User: What surface of the target, a bacterial VOC family protein, does this 65-residue minibinder cover?
Target: MQGKGVMPSLTVNNLQQSLDFFGGLGFEVEDRWEDKGVLLGAMLKAGDARLGLSQDDGKKGRDRTKGVGLRIYIEAADDIDQVAARAKAAGIALTSEPHDTEWGARAFEVTEPSGFLLTIASPASR
Starting binder: GKVDELFDRIMFAAEAFGASPTSYIAFVPESEVDEYRALIPELLERLRERGIDELSIRPSPASNQ

Predicted complex (target, then binder):
């Protein structure tokens, strides 16, 4: 298999809140879909990075913990310190500040409002 | 063409996420909005067979939004 990438689909507690969060990280809405004016989901894009969001409809218990055992590592070509600064300006709290990793990347960490752990990092130098 | 490409894009989103939407909104570059809107009648004919009875084409936000 010659894979070209991975596109996660996240079920979130409050879809509009998650849209605002990813907007603060520099994602744009590529598509959204609704049922009778009720927002059901969206496809987001940041350059070549894509992810989907779905509104938790309550069928499996709305209070269930999300993101257990999952960390999403997003590689970005941007200056990571600038991405972090723009996220903070948009009201996003970082769970770790920008730092140099042992594998030659610059990275910071955030948590999506529903509990999904994210690392935003530069390409590895080695 | 563009009709088939947009239809496939819509079906991917609806099917891959297990949703049953009745309305879809696609964001496209501002310069292409009129071209995509002209495709709506043909697209809706096909989409209605899949339960989607509304399609909107909106301009994408500025590149840094």
């Amino acid at each position: 298999m010659q894979g070209k990438g991975v596109m996660p689909s996240l079920t979130v507690n409050n879809l509009q809140q998650s849209l605002d969060f990813f907007g603060g990280l520099g994602f744009e809405v590529e598509d959204r879909w609704e049922d009778k004016g009720v927002l059901l989901g969206a496809m987001l894009k940041a350059g070549d990075a894509r992810l989907g969001l779905s509104q938790d409809d309550g069928k499996k218990g709305r209070d269930r913990t999300k993101g257990v055992g999952l960390r999403i590592y997003i590689e970005a070509a941007d200056d990571i310190d600038q991405v972090a600064a723009r996220a903070k300006a948009a009201g996003i709290a970082l769970t770790s500040e920008p730092h140099d990793t042992e594998w030659g990347a610059r990275a910071f960490e955030v948590t999506e409002p529903s509990g999904f752990l994210l690392t935003i990092a530069s390409p590895a130098s080695r | 063409g563009k009709v088939d490409e947009l239809f496939d894009r819509i079906m991917f989103a609806a099917e891959a996420f297990g949703a049953s939407p009745t309305s879809y909104i696609a964001f496209v570059p501002e310069s292409e909005v009129d071209e995509y809107r002209a495709l709506i009648p043909e697209l809706l004919e096909r989409l209605r067979e899949r339960g989607i009875d509304e399609l909107s084409i909106r301009p994408s936000p500025a590149s840094n939004q």

Expert: It covers an exposed strand, target E30 to E34, and part of the adjoining sheet. The strand mixes acidic side chains with R32 and the aromatic W33. The binder's first strand pairs with it through backbone hydrogen bonds, and its first helix lies across the side chains. All structures and effects here are computed, with no experimental confirmation.

User: The first trial makes T22I and F27H in the binder's strand. T22 hydrogen-bonds to target E34, D35 and K36, while F27 lies against V29, E30 and R32. Is this variant a weaker or stronger partner?

Expert: Weaker, the predictions suggest. I22 only grazes target E34 and D35, and H27 keeps just E30. Losing threonine's hydroxyl is a plausible cost, but either change could be responsible. The starting design remains the incumbent, the best so far.

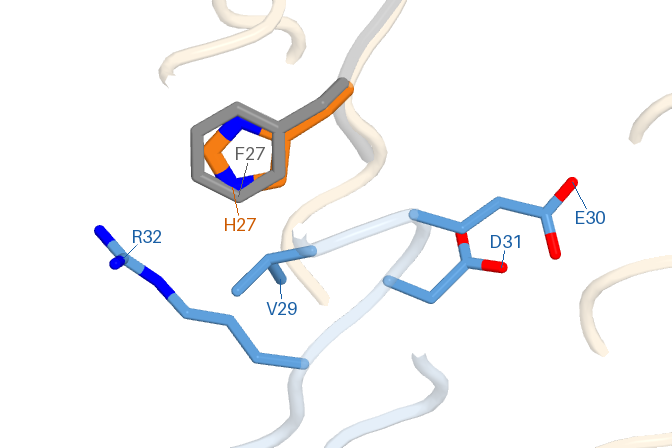
F27H beside target V29 to R32, with the old side chain gray, the new one orange and target residues blue. Here and below, any dashes link polar atoms that lie close in one sampled model; the text goes by what most predictions agree on, which may be fewer bonds.

User: Do I25T and F27K do anything to binding? Like F27, I25 pairs with the target's backbone, and it touches target R32 and E34.

Expert: Yes, they are predicted to strengthen it, and both are carried forward. T25 keeps its hold on target R32, while K27 stays paired with E30 and adds a hydrogen bond to the backbone of V29. Polar side chains may suit this charged strand better than greasy ones, though the credit can't be divided.

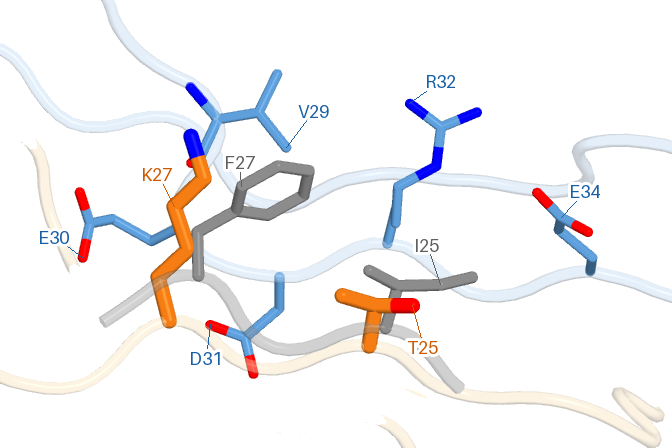
F27K and I25T along target V29 to E32's neighbourhood, with E30, R32 and E34 drawn.

User: Helix residue A13 touches target W33, and strand residue S23 pairs with E34. If we make A13V and S23A, do we lose affinity?

Expert: No, predicted affinity is about the same, and the incumbent stays. V13 still meets target W33. A23 keeps the bond to E34, which runs through the backbone and needs no serine hydroxyl.

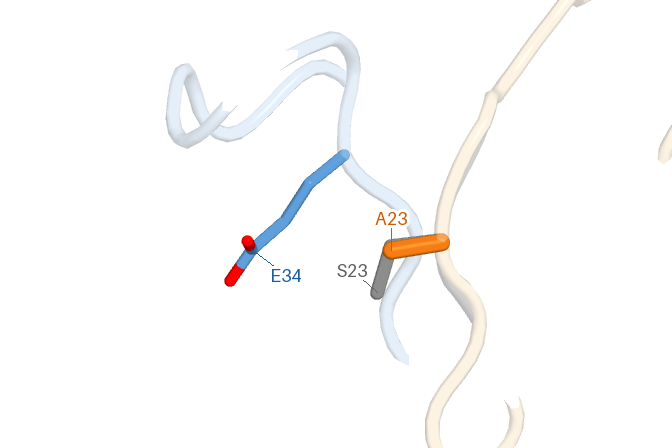
S23A opposite target E34.

User: Would A13Y with R58E be worth keeping? A13 touches only target W33, and R58, in the binder's second strand, has no lasting contact.

Expert: Yes, modelled binding improves, and both are kept. Y13 spreads over target D31, W33 and M43 and hydrogen-bonds to E30. E58 forms a salt bridge with target R32, and binder R9 gains one with E30. The larger ring and the complementary charge could each be helping.

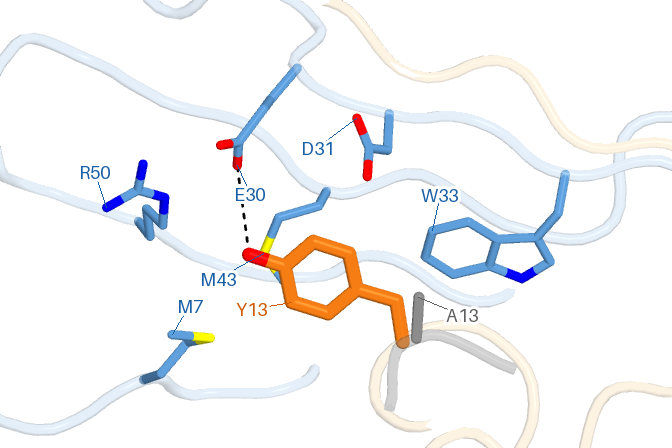
A13Y among target M7, E30, D31, W33, M43 and R50.

User: R9, in the helix, now forms salt bridges with target E30 and D31. If we introduce R9E, should we expect the binder to improve?

Expert: No, expect a decline, so R9 stays. E9 puts a negative charge near target D31, and binder Y13 loses its hydrogen bond to E30 and its contact with D31. This lone change suggests that the acidic pair favors a positive partner.

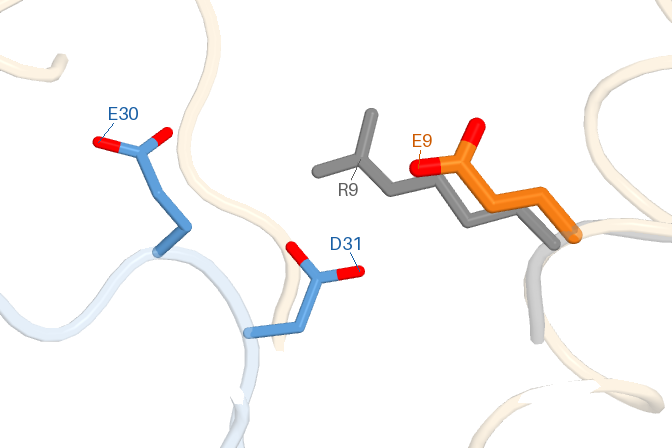
R9E facing target E30 and D31.

User: Neither A14 in the helix nor N64 in the tail has a steady target contact. Is the A14L, N64D variant a weaker or stronger partner?

Expert: Stronger, by prediction, and it becomes the incumbent. L14 reaches target W33, while D64 still makes no lasting contact. Hydrophobic cover for the tryptophan is the likelier explanation, although the leucine is not tested alone.

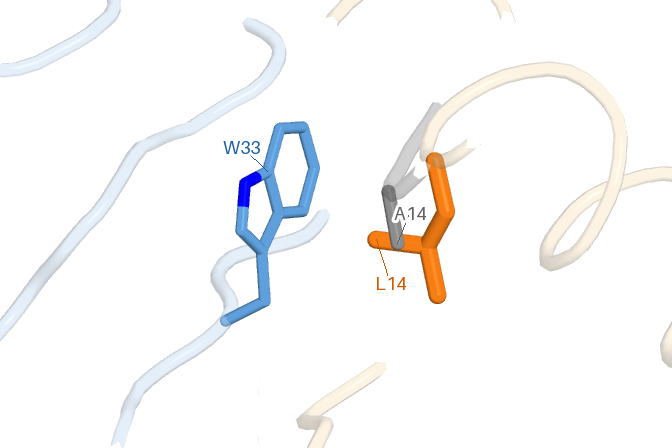
A14L next to target W33.

User: Y13 contacts target E30, D31, W33 and M43, and its helix neighbor F17 rests on target S9, W33, M43 and G52. Do Y13R and F17L do anything to binding?

Expert: Not really, they are computed to be neutral, and neither is kept. R13 forms salt bridges with target E30 and D31, but leaves W33 and sits near the positive R50. L17 loses M43. The gains and losses may cancel.

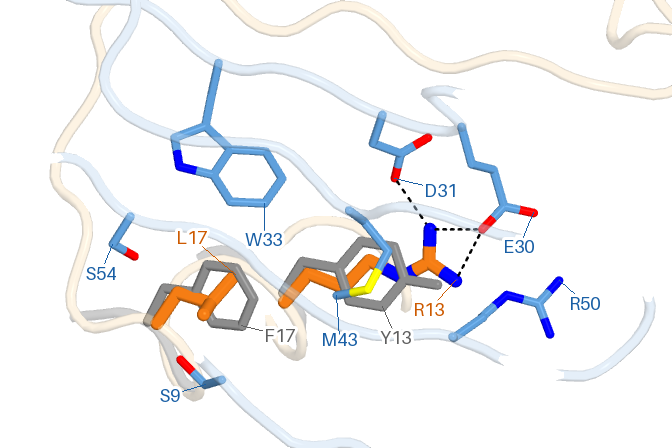
Y13R and F17L near target S9, E30, D31, W33, M43 and R50.

User: Helix residue F12 leans on target M7. If we make F12Y, do we lose affinity?

Expert: No, affinity holds in the model, and the incumbent stands. Y12 meets target M7 as before, and its added hydroxyl finds no partner on the target.

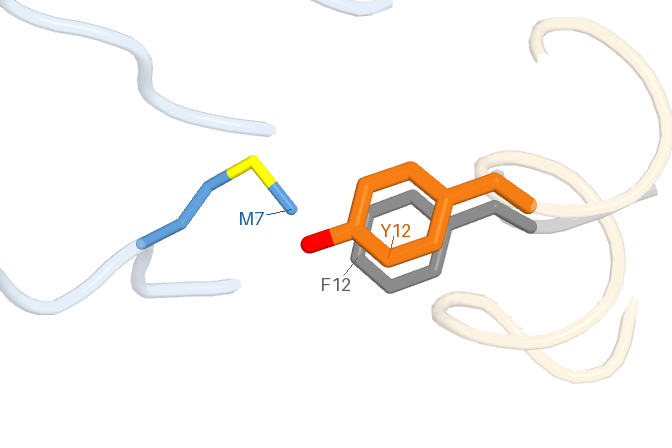
F12Y beside target M7.

User: S63, in the tail, just brushes target E28. Would S63Q be worth keeping?

Expert: Not especially; predicted binding hardly moves, so S63 stays. Q63 makes no persistent contact, suggesting that this position contributes little.

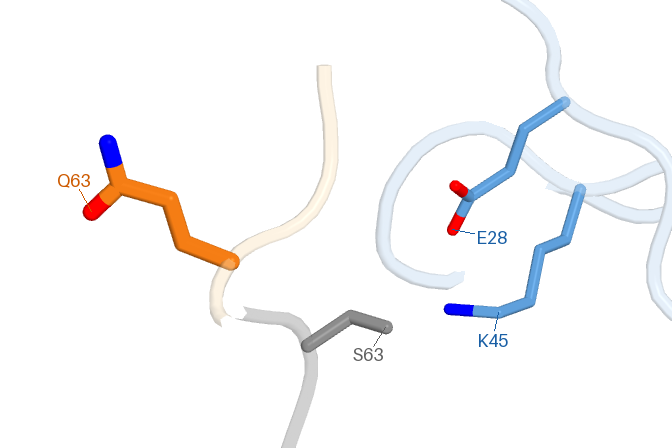
S63Q with target E28 and K45.

User: R9 touches target E30 and forms a salt bridge with D31, while Y13 spans both of them, W33 and M43. Should we expect R9A with Y13H to improve the binder?

Expert: No, a decline is expected, and both are dropped. A9 loses touch with the target, and H13 retains only W33 and M43. Binder K27 also loses its backbone pairing with target E30. The shorter side chains probably leave the acidic pair without enough partners.

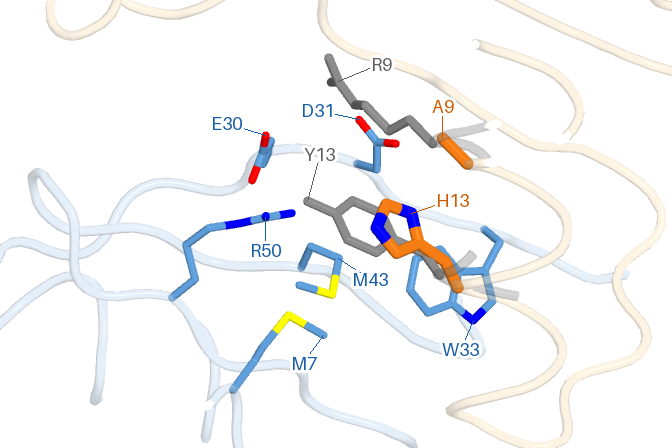
Y13H and R9A around target E30, D31, W33 and M43.

User: S20, in the loop after the helix, skims target L40. Is the S20F variant a weaker or stronger partner?

Expert: Neither, going by the predictions, so the incumbent is unchanged. F20 settles against nothing on the target, and a hydrophobic ring presumably adds little without a surface to cover.

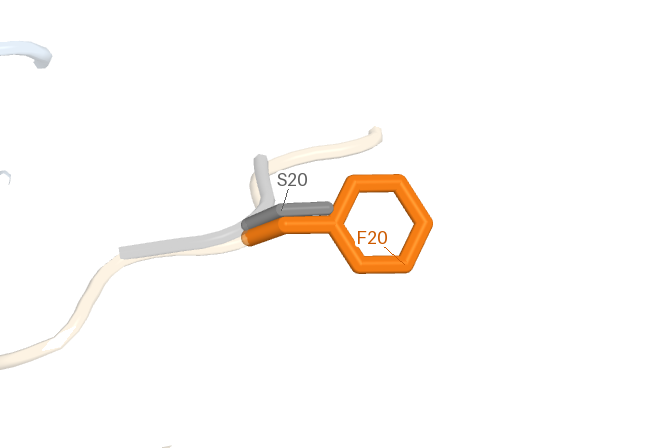
S20F, with no target residue close enough to be drawn.

User: Back to F12, which lies against target M7. Does F12K do anything to binding?

Expert: Yes, it strengthens predicted binding and is carried forward. Yet K12 has no steady target contact, so the contacts don't explain the gain. Long-range attraction to the acidic strand is one possibility.

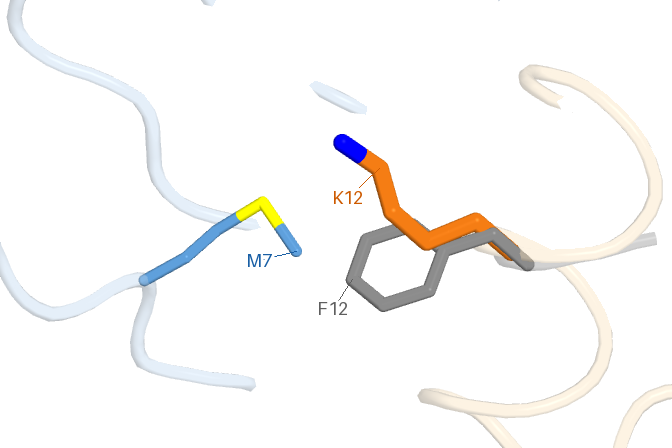
F12K near target M7.

User: Loop residue A19 touches target W33, and T25 pairs with and rests against R32. If we make A19V and T25R, do we lose affinity?

Expert: Yes, computed affinity falls, and the incumbent stays. V19 still touches target W33. R25 keeps the backbone pairing and gains a salt bridge with E34, but brings its positive charge close to R32. That repulsion may outweigh the bridge, though valine's extra bulk could also matter.

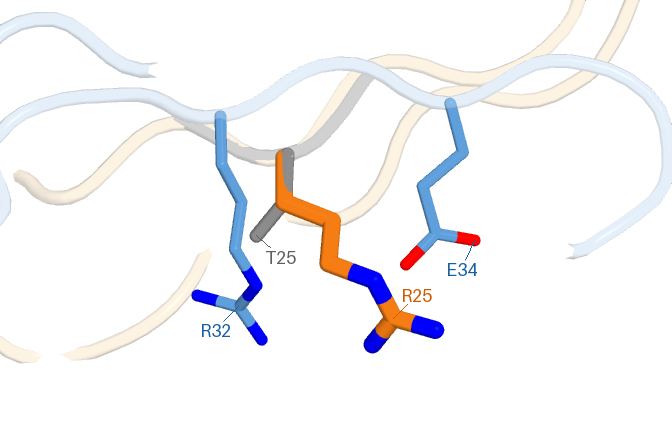
T25R with target R32 and E34.

User: L14 covers part of target W33, and T22 hydrogen-bonds to E34, D35 and K36. Would L14Q with T22K be worth keeping?

Expert: No, modelled binding declines, so both are set aside. Q14 no longer holds target W33. K22 keeps the backbone pairing with E34 and lies against D35, but the hydrogen bonds to D35 and K36 disappear. Either loss could account for the result.

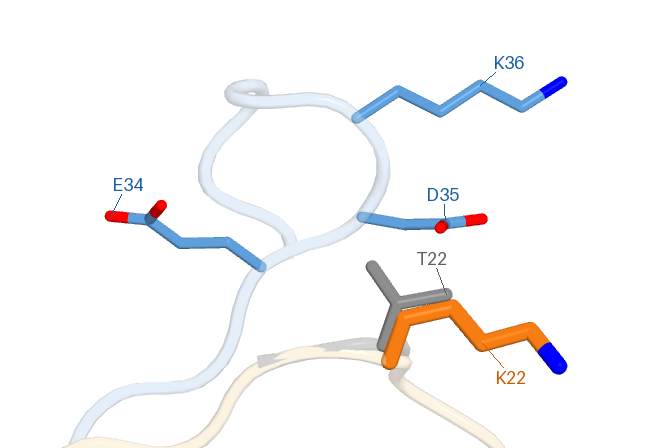
T22K alongside target E34, D35 and K36.

User: R9 has its salt bridge with target D31, and E58 has one with R32. Should we expect R9Y with E58D to improve the binder?

Expert: No, expect a large decline; the incumbent stands. Y9 hydrogen-bonds to target D31 but carries no charge, and the shorter D58 scarcely reaches R32. Binder Y13 also lets go of E30 and D31. With both bridges gone, charge at position 9 and reach at 58 are each plausible causes.

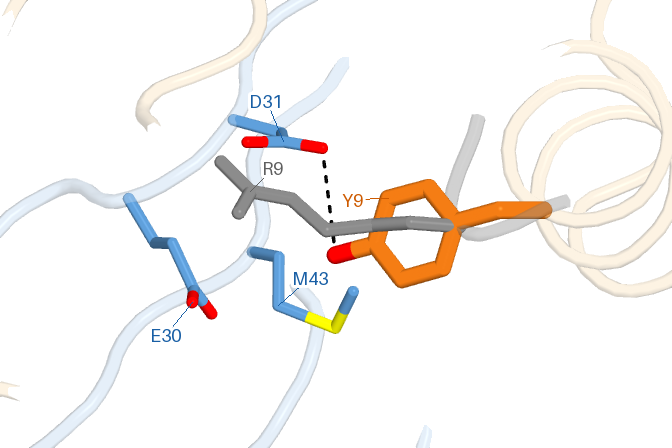
R9Y near target E30, D31 and M43.

User: Y13 now lies among target M7, D31, W33 and M43 and hydrogen-bonds to E30 and R50. Y24, in the strand, touches W33 and hydrogen-bonds to D31. Is the Y13E, Y24A variant a weaker or stronger partner?

Expert: Much weaker, as predicted, and it is discarded. E13 places an acid beside target E30 and D31, while A24 loses D31 and only grazes W33. Charge repulsion and the loss of aromatic cover probably compound each other.

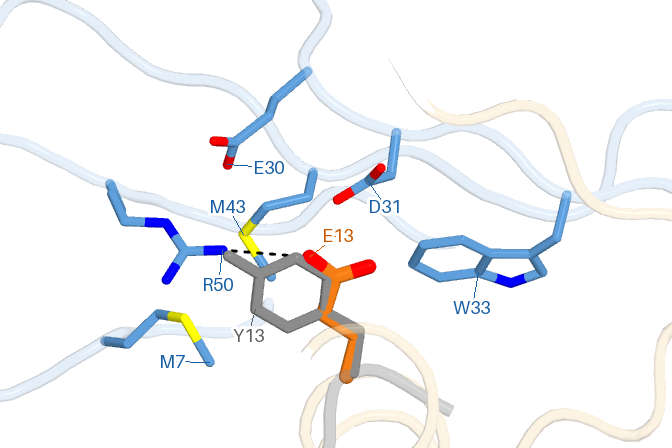
Y13E amid target M7, E30, D31, W33, M43 and R50.

User: F17 sits against target S9, W33, M43 and G52, and P61, in the tail, brushes E28. Do F17T and P61K do anything to binding?

Expert: Yes, the prediction is stronger binding, and both are kept. T17 touches only target W33, K61 still just brushes E28, and binder Y13 now rests against R50. The contacts don't readily explain the gain. A smaller residue might let the helix settle, or the added positive charge might help.

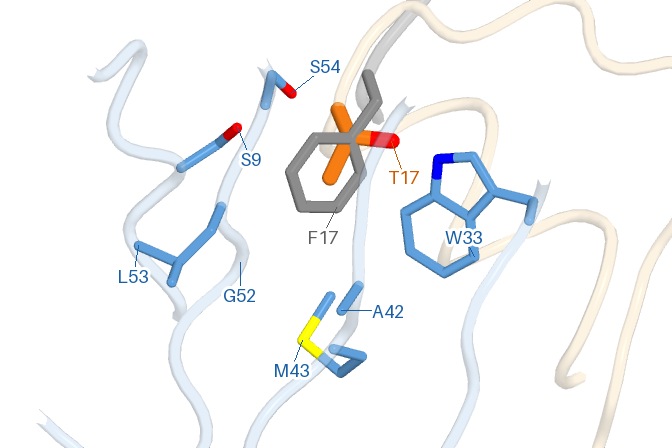
F17T with target S9, W33, M43 and G52.

User: Loop residue P21 rests on target W33, and K61 makes glancing contact with E28. If we make P21R and K61H, do we lose affinity?

Expert: Yes, predicted affinity falls sharply, so neither is kept. H61 remains marginal, while R21 leaves target W33. Binder Y13 loses W33 too, and T22 loses its bonds to E34 and D35. Proline's rigidity may position the start of the strand, though the change isn't isolated.

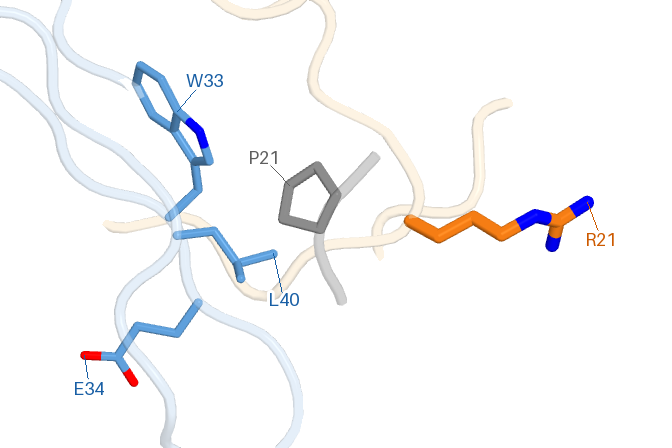
P21R near target W33, E34 and L40.

User: Which design is best overall?

Expert: It is the incumbent carrying F12K, A13Y, A14L, F17T, I25T, F27K, R58E, P61K and N64D. It is predicted to bind far better than the start, with a confidently modelled interface.
Final binder: GKVDELFDRIMKYLEATGASPTSYTAKVPESEVDEYRALIPELLERLRERGIDELSIEPSKASDQ

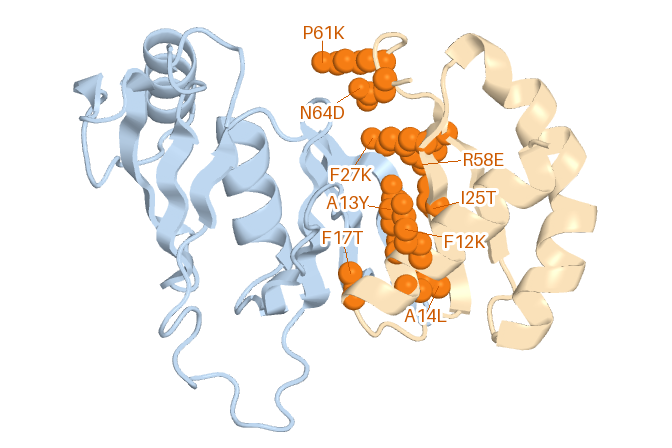
The whole final complex, with the target pale blue, the binder pale orange and side chains that differ from the start as orange spheres.

User: What does this target want from a binder?

Expert: The predictions favor a strand paired with target E30 to E34, with threonine at binder position 22 for hydrogen bonds and polar T25 and K27 farther along. Target W33 is best surrounded by rings and nonpolar groups, here binder Y13, L14, A19, P21 and Y24, with a small T17 sufficing beside them. The tyrosines also hydrogen-bond to the target's acids. Charges should be complementary and long enough to reach: binder R9 for target E30 and D31, and binder E58 for target R32. Position 12 does better with lysine than with a ring, while the changes at 20 and 63 make little difference.

The predictions argue against acids at binder positions 9 and 13, arginine at 25, and disturbing P21, T22 or Y24. Apart from the acid at 9, those warnings come from paired changes and are less certain.